Target, the Hpt domain protein from Rosistilla: MSELPKDDKPWIDRLGECTGNHHESMVAVAEGLVMELPDVSQRLRVAIAGGTPKEIERYGHTLKSCLKYVSSGDEVALAEEIERCGRESRVSDAVALYDQLQPTVQAWQDRVQQWLDRQ

Starting nanobody, numbered sequentially along the chain: DVQLVESGGGSVQAGGSLRLSCAASGKTDDIETMGWFRQAPGKEREGVAAGLVGGTSTYYADSVKGRFTVSLDNAENTVYLQMNSLKPEDTALYYCAAADLFIFRSLKPSLWAYWGQGTQVTVSS

Structure prediction before any mutation:
């Protein structure tokens, strides 16, 4: 699990591209991300522990969608694989993927919050 | 391009219930968020409820929390609004809206890209 890139420009540029480079839209999406990342991550953990493939697919999909606003990297691919584990009822495979992904999700939550505090 | 078609509007007495539906067609693959707005005569269009396509996250205006429920059928790109305990103040033209952005917590009309033609809801005393 690697630390996030220190430079904010690439992810802010990506957020801008995804939102039409409208500052109001960028802030709205960022506010949504900070609120939803911890919730969807917790729901995914519960779904994996409970062995509920449909919920694993659902929350993996949502986590992937959230992460795509700030990244095109490995964390997006991990979320996509978790979604696939849910779709294919491979619950046990999702455990290690979730454990690998969660620190990066927390790091993005923190990074986006720091940016928001300066807006 | 995306087309949104609302249905389910009508007249009901206060305390009653209605369920609105909105089906999306066209280039729907990129739609991230669907939701509902309303406009009463002489008032500005206001957001009511929204939800993520493919997820369970939802957001509601304070005036409708506990009474209205938004839900989505991801396979059909259809959003529903279940309206319970209706009040005369809920009388409005209800619009379905969609966005290709993750903005369900933003009920500002200017941030939403696609709009239906609206369905009338009338709540009598």
């Amino acid at each position: 699990m690697s630390e996030l890139p220190k430079d904010d420009k690439p992810w802010i540029d990506r957020l801008g591209e995804c939102t039409g480079n409208h500052h109001e839209s960028m802030v709205a999406v960022a506010e949504g991300l900070v609120m939803e990342l911890p919730d969807v991550s917790q729901r995914l953990r519960v779904a994996i522990a409970g062995g509920t493939p449909k919920e694993i697919e659902r929350y993996g999909h949502t986590l992937k969608s959230c992460l795509k606003y700030v990244s095109s990297g490995d964390e997006v691919a991990l979320a996509e694989e978790i979604e696939r584990c849910g779709r294919e009822s491979r619950v046990s495979d999702a455990v290690a993927l979730y454990d690998q992904l969660q620190p990066t999700v927390q790091a993005w939550q923190d990074r986006v919050q720091q940016w928001l505090d300066r807006q | 391009d995306v087309q949104l078609v609302e249905s389910g509007g009508g007249s009901v007495q206060a305390g009653g219930s209605l369920r609105l539906s909105c089906a999306a067609s066209g280039k729907t693959d990129d739609i991230e968020t669907m939701g509902w707005f309303r406009q009463a005569p002489g008032k500005e269009r206001e957001g009511v409820a929204a939800g993520l396509v493919g997820g369970t996250s939802t957001y509601y205006a304070d005036s409708v929390k506990g009474r209205f429920t938004v839900s989505l059928d991801n396979a059909e790109n259809t959003v529903y609004l279940q309206m319970n305990s209706l009040k005369p103040e809920d009388t409005a033209l209800y619009y379905c809206a969609a966005a290709d952005l993750f903005i369900f917590r933003s009920l500002k009309p200017s941030l939403w890209a696609y709009w239906g033609q609206g369905t009338q809801v009338t709540v009598s005393s």

All structures and binding effects here are predictions, not measurements, and may be mistaken.

## Mutant 1: Thr56 to Ser

Q: Thr56, in the binder's CDR2, rests against target Arg58 and Tyr59. In which direction, if any, does predicted binding move when it becomes Ser?

A: In neither direction appreciably. Ser56 hydrogen-bonds to target Arg43 instead, and the backbones of binder Gly54 and Gly55 bond to target Thr62 and Arg58, respectively. These polar contacts may offset the lost packing. The starting design remains the parent.

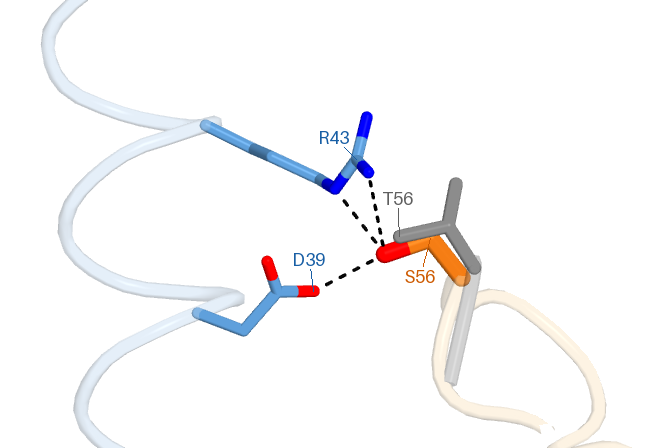
Thr56 to Ser near target Asp39 and Arg43, with the old binder laid onto the new pose, the old side chain gray, the new one orange and target residues blue. Each close-up shows one of several predicted models, with close polar atoms joined by dashes; the text follows the consensus of the predictions, so the two can differ.

## Mutant 2: Ser106 to Trp

Q: Ser106, in the binder's CDR3, only grazes target Ala28. Is Trp here expected to enhance or reduce affinity?

A: It is expected to reduce it, and the parent stays. The mutant cannot be placed reliably on the target, so its contacts are unknown. The large indole ring may simply lack room.

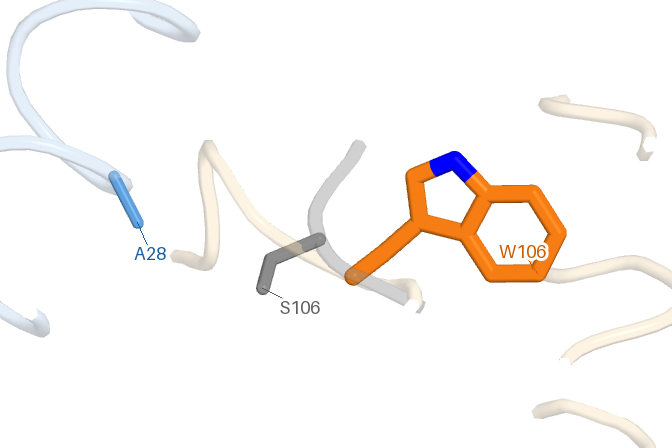
Ser106 to Trp beside target Ala28, with the mutant laid onto the parent's pose.

## Mutant 3: Phe104 to Tyr

Q: The binder's CDR3 Phe104 lies against target Glu36. Does changing it to Tyr make the nanobody bind better?

A: Yes, predicted binding goes up. Tyr104 hydrogen-bonds to target Glu36. The likely advantage is that it keeps the aromatic ring while offering the carboxylate a hydroxyl partner. Tyr104 is carried forward.

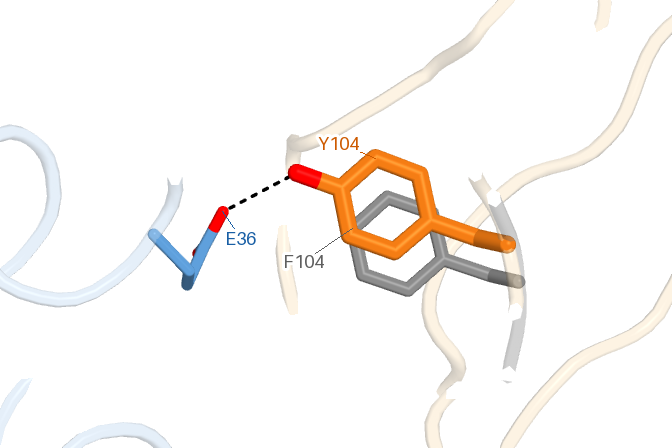
Phe104 to Tyr beside target Glu36.

## Mutant 4: Gly54 to Lys

Q: Gly54, in the binder's CDR2, brushes target Arg58 and Thr62. With Lys here, is the mutant a stronger or a weaker binder than the parent?

A: Neither; it is predicted to bind about equally. Lys54 leans on target His61, but ordering a long, flexible side chain may cost as much as that contact returns. The substitution is not kept.

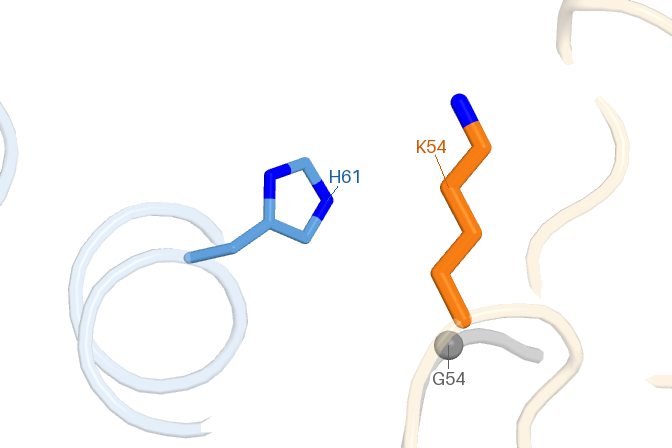
Gly54 to Lys beside target His61.

## Mutant 5: Positions 55, 101 and 105

Q: The binder takes Gly55 to Leu in CDR2, plus Leu101 to Tyr and Arg105 to Gln in CDR3. In the parent, Gly55 skims target Arg58, Leu101 sits against target Thr19 and Val29, and Arg105 lies along target Met35. Do these substitutions reduce affinity?

A: Yes, they are predicted to reduce it, and none is kept. Leu55 reaches target Glu36, Val40 and Thr62, Tyr101 adds target Tyr69 to the existing contacts, and Gln105 has no stable partner. The pose shifts, and binder Ile103 leaves target Ala28. Added bulk may push the nanobody out of place, though no single substitution can be blamed.

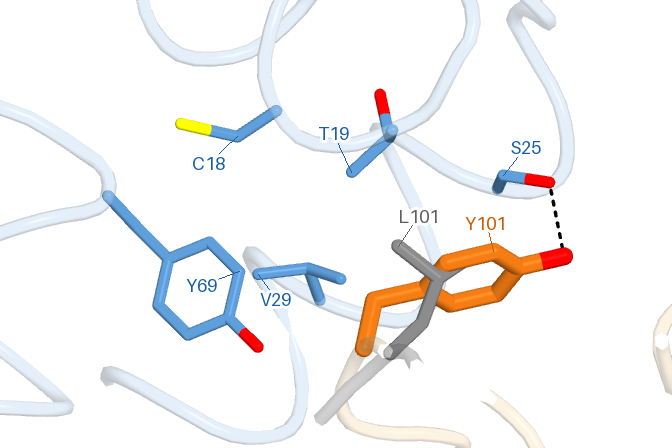
Leu101 to Tyr among target Cys18, Thr19, Ser25, Val29 and Tyr69.

## Mutant 6: Phe102 to Leu

Q: The binder's CDR3 Phe102 nestles among target Gly32, Leu33, Glu36, Cys66 and Tyr69, with its backbone hydrogen-bonded to that tyrosine. Which way, if any, does binding move with Leu?

A: Upward: predicted binding improves greatly. Leu102 keeps the backbone bond and the packing against target Gly32, Leu33 and Tyr69. New hydrogen bonds join binder Glu32 to target Tyr69 and binder Ser57 to target Asp39. A smaller hydrophobic side chain probably fits this helical surface better, letting the neighbouring loops settle. This mutant becomes the parent.

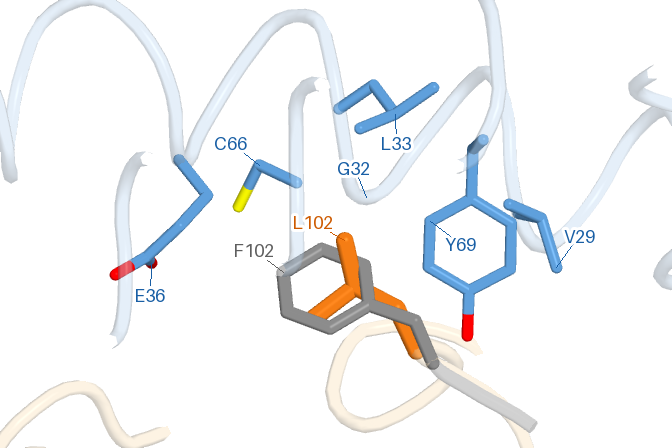
Phe102 to Leu among target Val29, Gly32, Leu33, Glu36, Cys66 and Tyr69.

## Mutant 7: Positions 32, 104 and 110

Q: The binder takes Glu32 to Asp in CDR1, plus Tyr104 to Leu and Ser110 to Glu in CDR3. Beforehand, Glu32 hydrogen-bonds to target Tyr69, Tyr104 both touches and bonds to target Glu36, and Ser110 just reaches target Glu24. Is the combination expected to enhance or reduce affinity?

A: It is expected to reduce it sharply, so the parent stands. Asp32 keeps its bond, but Leu104 trades target Glu36 for Met35, and Glu110 puts a negative charge near target Glu24. Binder Thr56 replaces Ser57 in bonding to target Asp39 and also meets target Arg43. The lost tyrosine bond and the charge repulsion are both plausible causes.

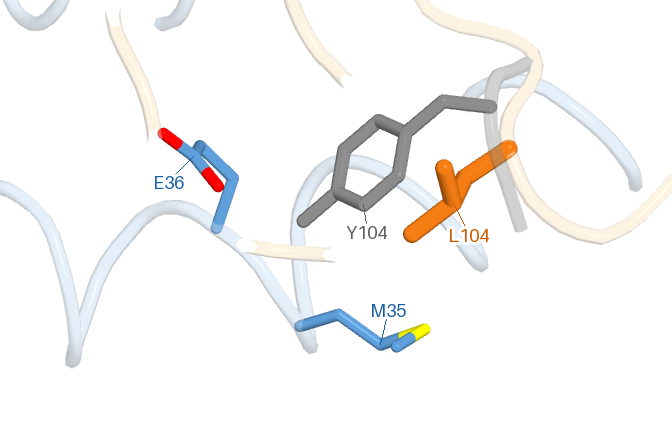
Tyr104 to Leu beside target Met35 and Glu36.

## Mutant 8: Positions 32, 105 and 113

Q: The binder takes Glu32 to Gln, Arg105 to Ala and Ala113 to Ser. In the parent, Glu32 bonds to target Tyr69, Arg105 touches target Met35, and Ala113 in CDR3 has no lasting target contact. Does this set make it bind better?

A: Yes, computed binding goes up, and all three are carried forward. Gln32 and Ala105 keep their predecessors' contacts, while Ser113 stays unengaged. Binder Tyr59 and Tyr104 now also touch target Met35. Trimming the arginine may make room for them, but the gain belongs to the set as a whole.

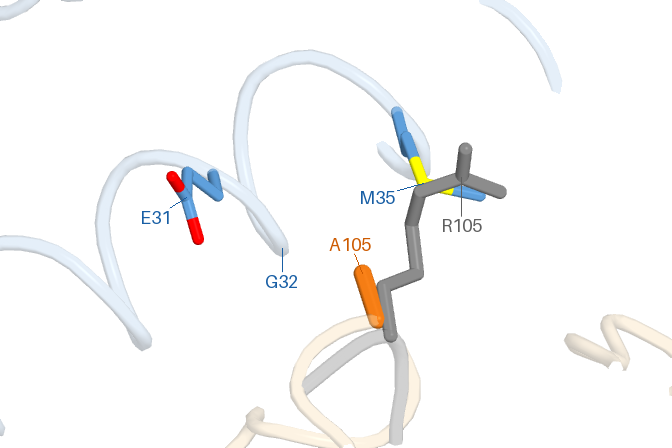
Arg105 to Ala near target Glu31, Gly32 and Met35.

## Mutant 9: Positions 52, 100 and 101

Q: The binder takes Leu52 to Asp in CDR2, plus Asp100 to Leu and Leu101 to Trp in CDR3. Leu52 normally rests on target Glu36, Asp100 grazes target Tyr69, and Leu101 covers target Thr19 and Val29. Is the mutant stronger or weaker than the parent?

A: It is predicted to be a much weaker binder and is dropped. No dependable pose emerges, so contacts cannot explain the loss. An acid beside target Glu36 and an oversized ring at binder position 101 are both suspects.

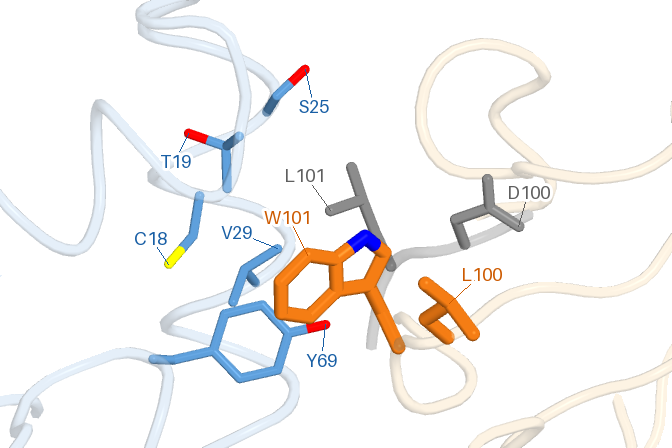
Leu101 to Trp and Asp100 to Leu, with target Cys18, Thr19, Ser25, Val29 and Tyr69.

## Mutant 10: Tyr104 to Arg

Q: Binder Tyr104 lies across target Met35 and Glu36 and hydrogen-bonds to the latter. Does Arg in its place reduce affinity?

A: Yes, predicted affinity falls steeply. Arg104 forms a salt bridge with target Glu36 but gives up Met35, and binder Gln32 loses its bond to target Tyr69. Pairing charges apparently cannot replace the fit of the tyrosine ring. Tyr104 stays.

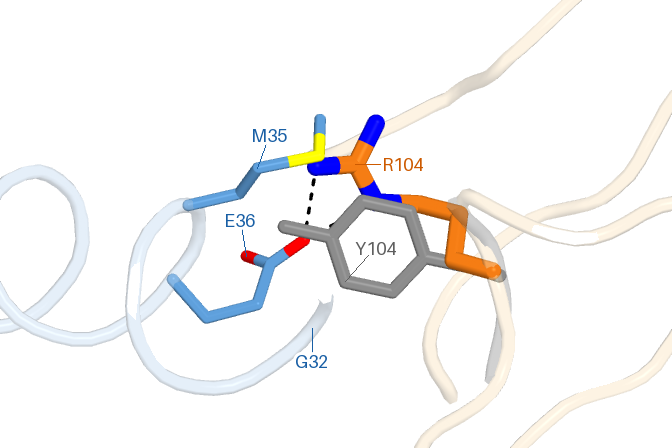
Tyr104 to Arg near target Gly32, Met35 and Glu36.

## Mutant 11: Ser106 to Phe

Q: Binder Ser106 makes only glancing contact with target Ala28. What is the direction of any change in binding when it becomes Phe?

A: Downward: modelled binding deteriorates greatly, and Ser106 is retained. Phe106 presses against target Ala28 and Glu31, while binder Tyr104 loses target Met35. Together with the Trp result, this suggests that a big ring here disturbs the seating of CDR3.

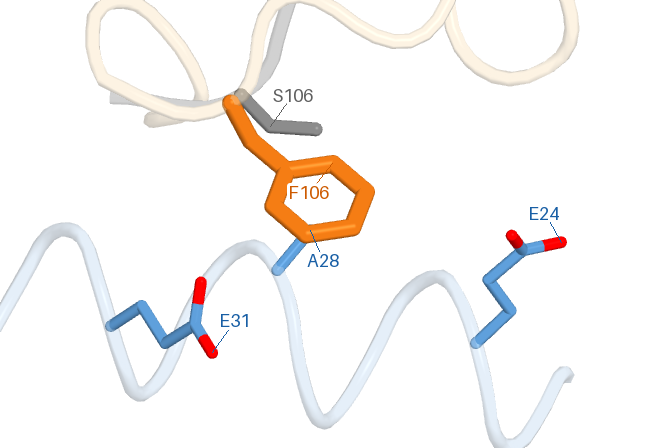
Ser106 to Phe near target Glu24, Ala28 and Glu31.

## Mutant 12: Leu102 to Asn

Q: Binder Leu102 fits against target Gly32, Leu33 and Tyr69, with a backbone bond to the last. Is Asn expected to enhance or reduce affinity?

A: It is expected to reduce it severely, and is not kept. Asn102 holds on to target Tyr69 and bonds to target Glu36, but leaves the target's Gly32 and Leu33. Binder Ile103 loses target Val29, and binder Tyr104 loses its bond to target Glu36. The amide probably suits this nonpolar patch poorly and may compete for the glutamate.

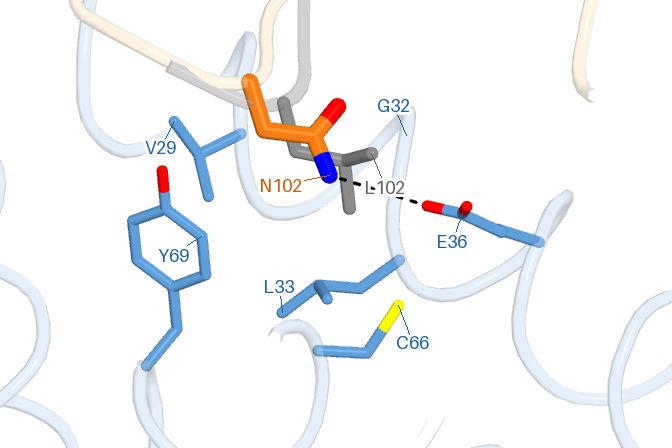
Leu102 to Asn among target Val29, Gly32, Leu33, Glu36, Cys66 and Tyr69.

## Mutant 13: Tyr104 to Ile

Q: Binder Tyr104 spans target Met35 and Glu36, bonding to the glutamate. Does Ile here make the nanobody bind better?

A: No, it is predicted to bind far worse, so the parent is unchanged. Ile104 retains only target Met35, and binder Ile103 slips off target Val29. Binder Gly54 gains a backbone bond to target Thr62, and binder Thr56 engages target Asp39 and Arg43. These gains seem unable to make up for the missing ring and hydroxyl.

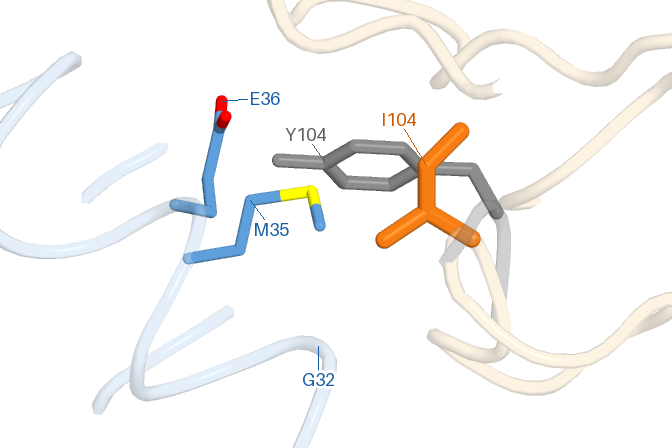
Tyr104 to Ile near target Gly32, Met35 and Glu36.

## Mutant 14: Leu102 to Met

Q: Binder Leu102 contacts target Gly32, Leu33 and Tyr69. Does changing it to Met reduce affinity?

A: Yes, computed affinity drops, and Leu102 stays. Met102 keeps those contacts and the backbone bond, and also reaches target Glu36 and Cys66, as Phe does. The contacts alone do not explain the loss, though both cases suggest that a longer side chain fits less well than compact leucine.

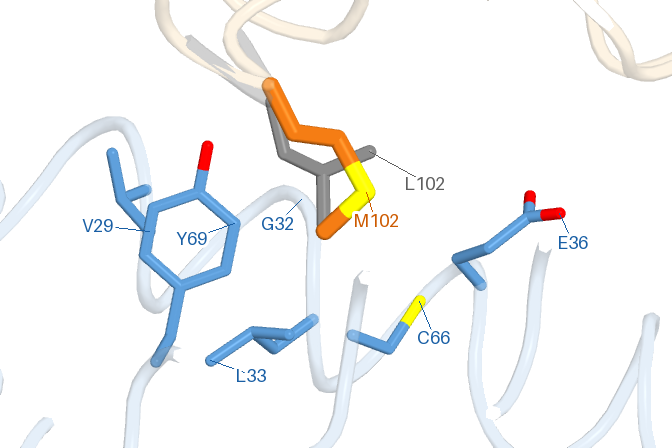
Leu102 to Met among target Val29, Gly32, Leu33, Glu36, Cys66 and Tyr69.

## Mutant 15: Leu111 to Ile

Q: The binder's CDR3 Leu111 rests against target Glu24. Does Ile here reduce affinity?

A: No, predicted affinity stays about as it is. Ile111 still touches target Glu24, which loses its salt bridge with binder Lys108 but gains a hydrogen bond from binder Ser110. The exchange may roughly balance. The parent keeps Leu111.

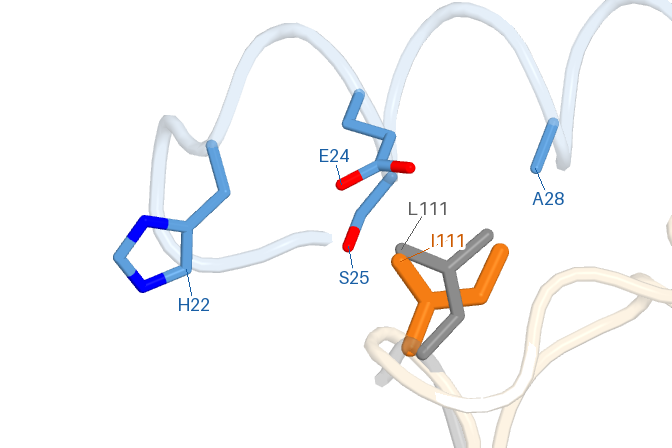
Leu111 to Ile near target His22, Glu24, Ser25 and Ala28.

## Mutant 16: Ser110 to Pro

Q: Binder Ser110 lightly brushes target Glu24. In which direction, if any, does Pro move binding?

A: No real change is predicted. Pro110 makes no persistent target contact, and the salt bridge from binder Lys108 to target Glu24 again disappears, suggesting that it contributes little. Pro110 is not adopted.

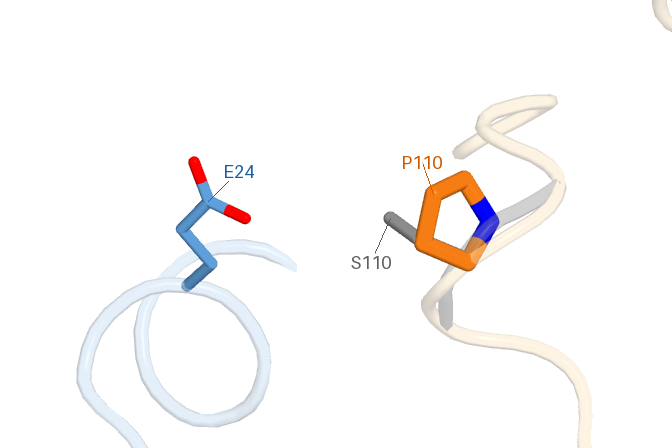
Ser110 to Pro near target Glu24.

## Mutant 17: Positions 52, 54 and 57

Q: The binder's CDR2 takes Leu52 to Pro, Gly54 to Asp and Ser57 to Glu. In the parent, Leu52 touches target Glu36, Gly54 skims target Arg58 and Thr62, and Ser57 hydrogen-bonds to target Glu36 and Asp39. Is the set expected to enhance or reduce affinity?

A: It is expected to reduce it greatly, and is discarded. The pose is too uncertain to read contacts from. The added acids may repel target Glu36 and Asp39, and proline may distort the loop, but their effects cannot be separated.

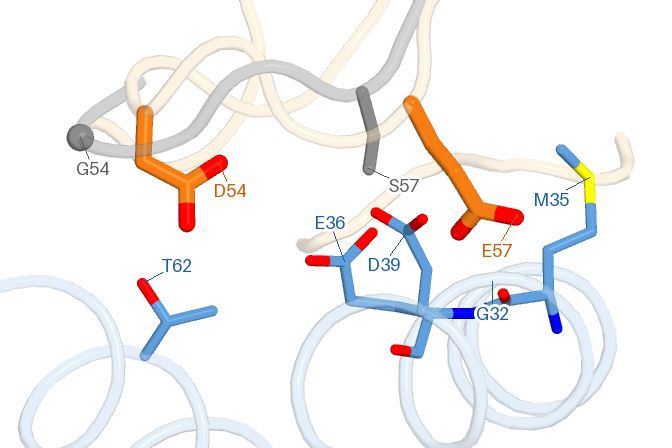
Ser57 to Glu and Gly54 to Asp, with the mutant laid onto the parent's pose, near target Gly32, Met35, Glu36, Asp39 and Thr62.

## Mutant 18: Positions 32, 104 and 111

Q: The binder takes Gln32 to Tyr, Tyr104 to His and Leu111 to Thr. Beforehand, Gln32 bonds to target Tyr69, Tyr104 touches target Met35 and bonds to target Glu36, and Leu111 meets target Glu24. Does the mutant bind better?

A: No, it is predicted to bind far worse, and the parent stands. Tyr32 has no stable partner, His104 touches target Gly32 and Met35, and Thr111 touches target Glu24 and Ala28. Binder Ala105 gains target Glu31, and binder Ser110 replaces Lys108 as the polar partner of target Glu24. Losing the bonds to target Tyr69 and Glu36 plausibly matters, though neither loss is isolated.

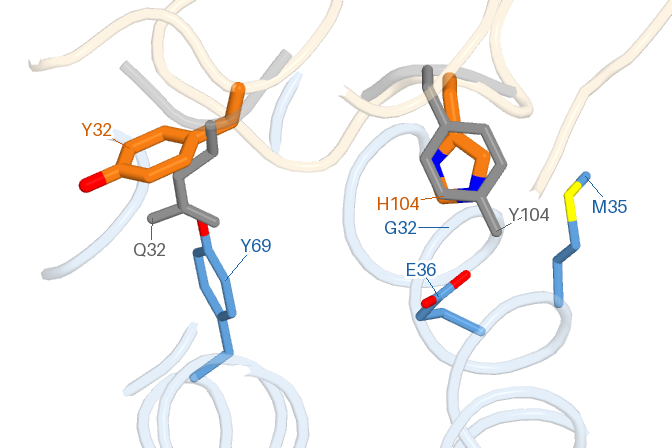
Tyr104 to His and Gln32 to Tyr, with target Gly32, Met35, Glu36 and Tyr69.

## The best design

Mutant 8 is the best overall and is predicted to bind far better than the start, in a confidently modelled pose. It carries Glu32 to Gln, Phe102 to Leu, Phe104 to Tyr, Arg105 to Ala and Ala113 to Ser.

Its sequence: DVQLVESGGGSVQAGGSLRLSCAASGKTDDIQTMGWFRQAPGKEREGVAAGLVGGTSTYYADSVKGRFTVSLDNAENTVYLQMNSLKPEDTALYYCAAADLLIYASLKPSLWSYWGQGTQVTVSS

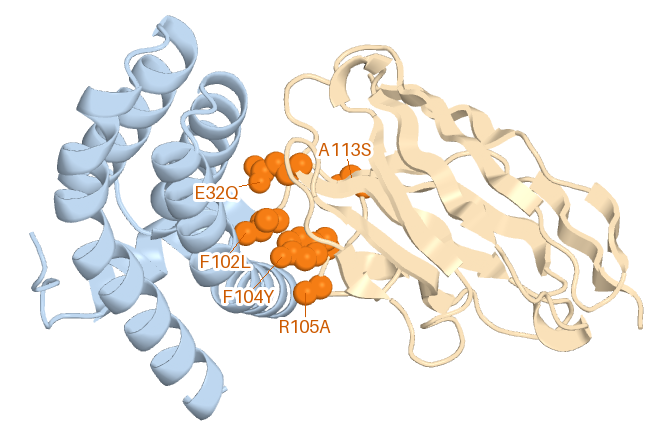
The whole final complex, with the target pale blue, the binder pale orange and the side chains that differ from the start as orange spheres.

## What this target wants

The predictions favor a largely hydrophobic CDR3 stretch laid against the target's helices, with the clearest preferences at binder positions 102 and 104. Position 102 does best with compact, nonpolar Leu against target Gly32, Leu33 and Tyr69, ahead of Phe, Met and Asn. Position 104 does best with Tyr, which combines packing against target Met35 with a hydrogen bond to target Glu36.

Around them, binder Leu101 and Ile103 cover target Thr19, Ala28 and Val29, and binder Ala105 and Tyr59 meet target Met35. Neutral polar side chains complete the site, with binder Gln32 bonding to target Tyr69 and binder Ser57 to target Glu36 and Asp39. Binder positions 54, 56, 110 and 111 tolerate the single substitutions tried, without predicted gain.

The predictions disfavor large aromatic rings at binder position 106 and, on the weaker evidence of combined substitutions, extra bulk at 101 and acids facing target Glu24, Glu36 or Asp39. They favor side chains that fit without displacing their neighbours over those that merely add contacts.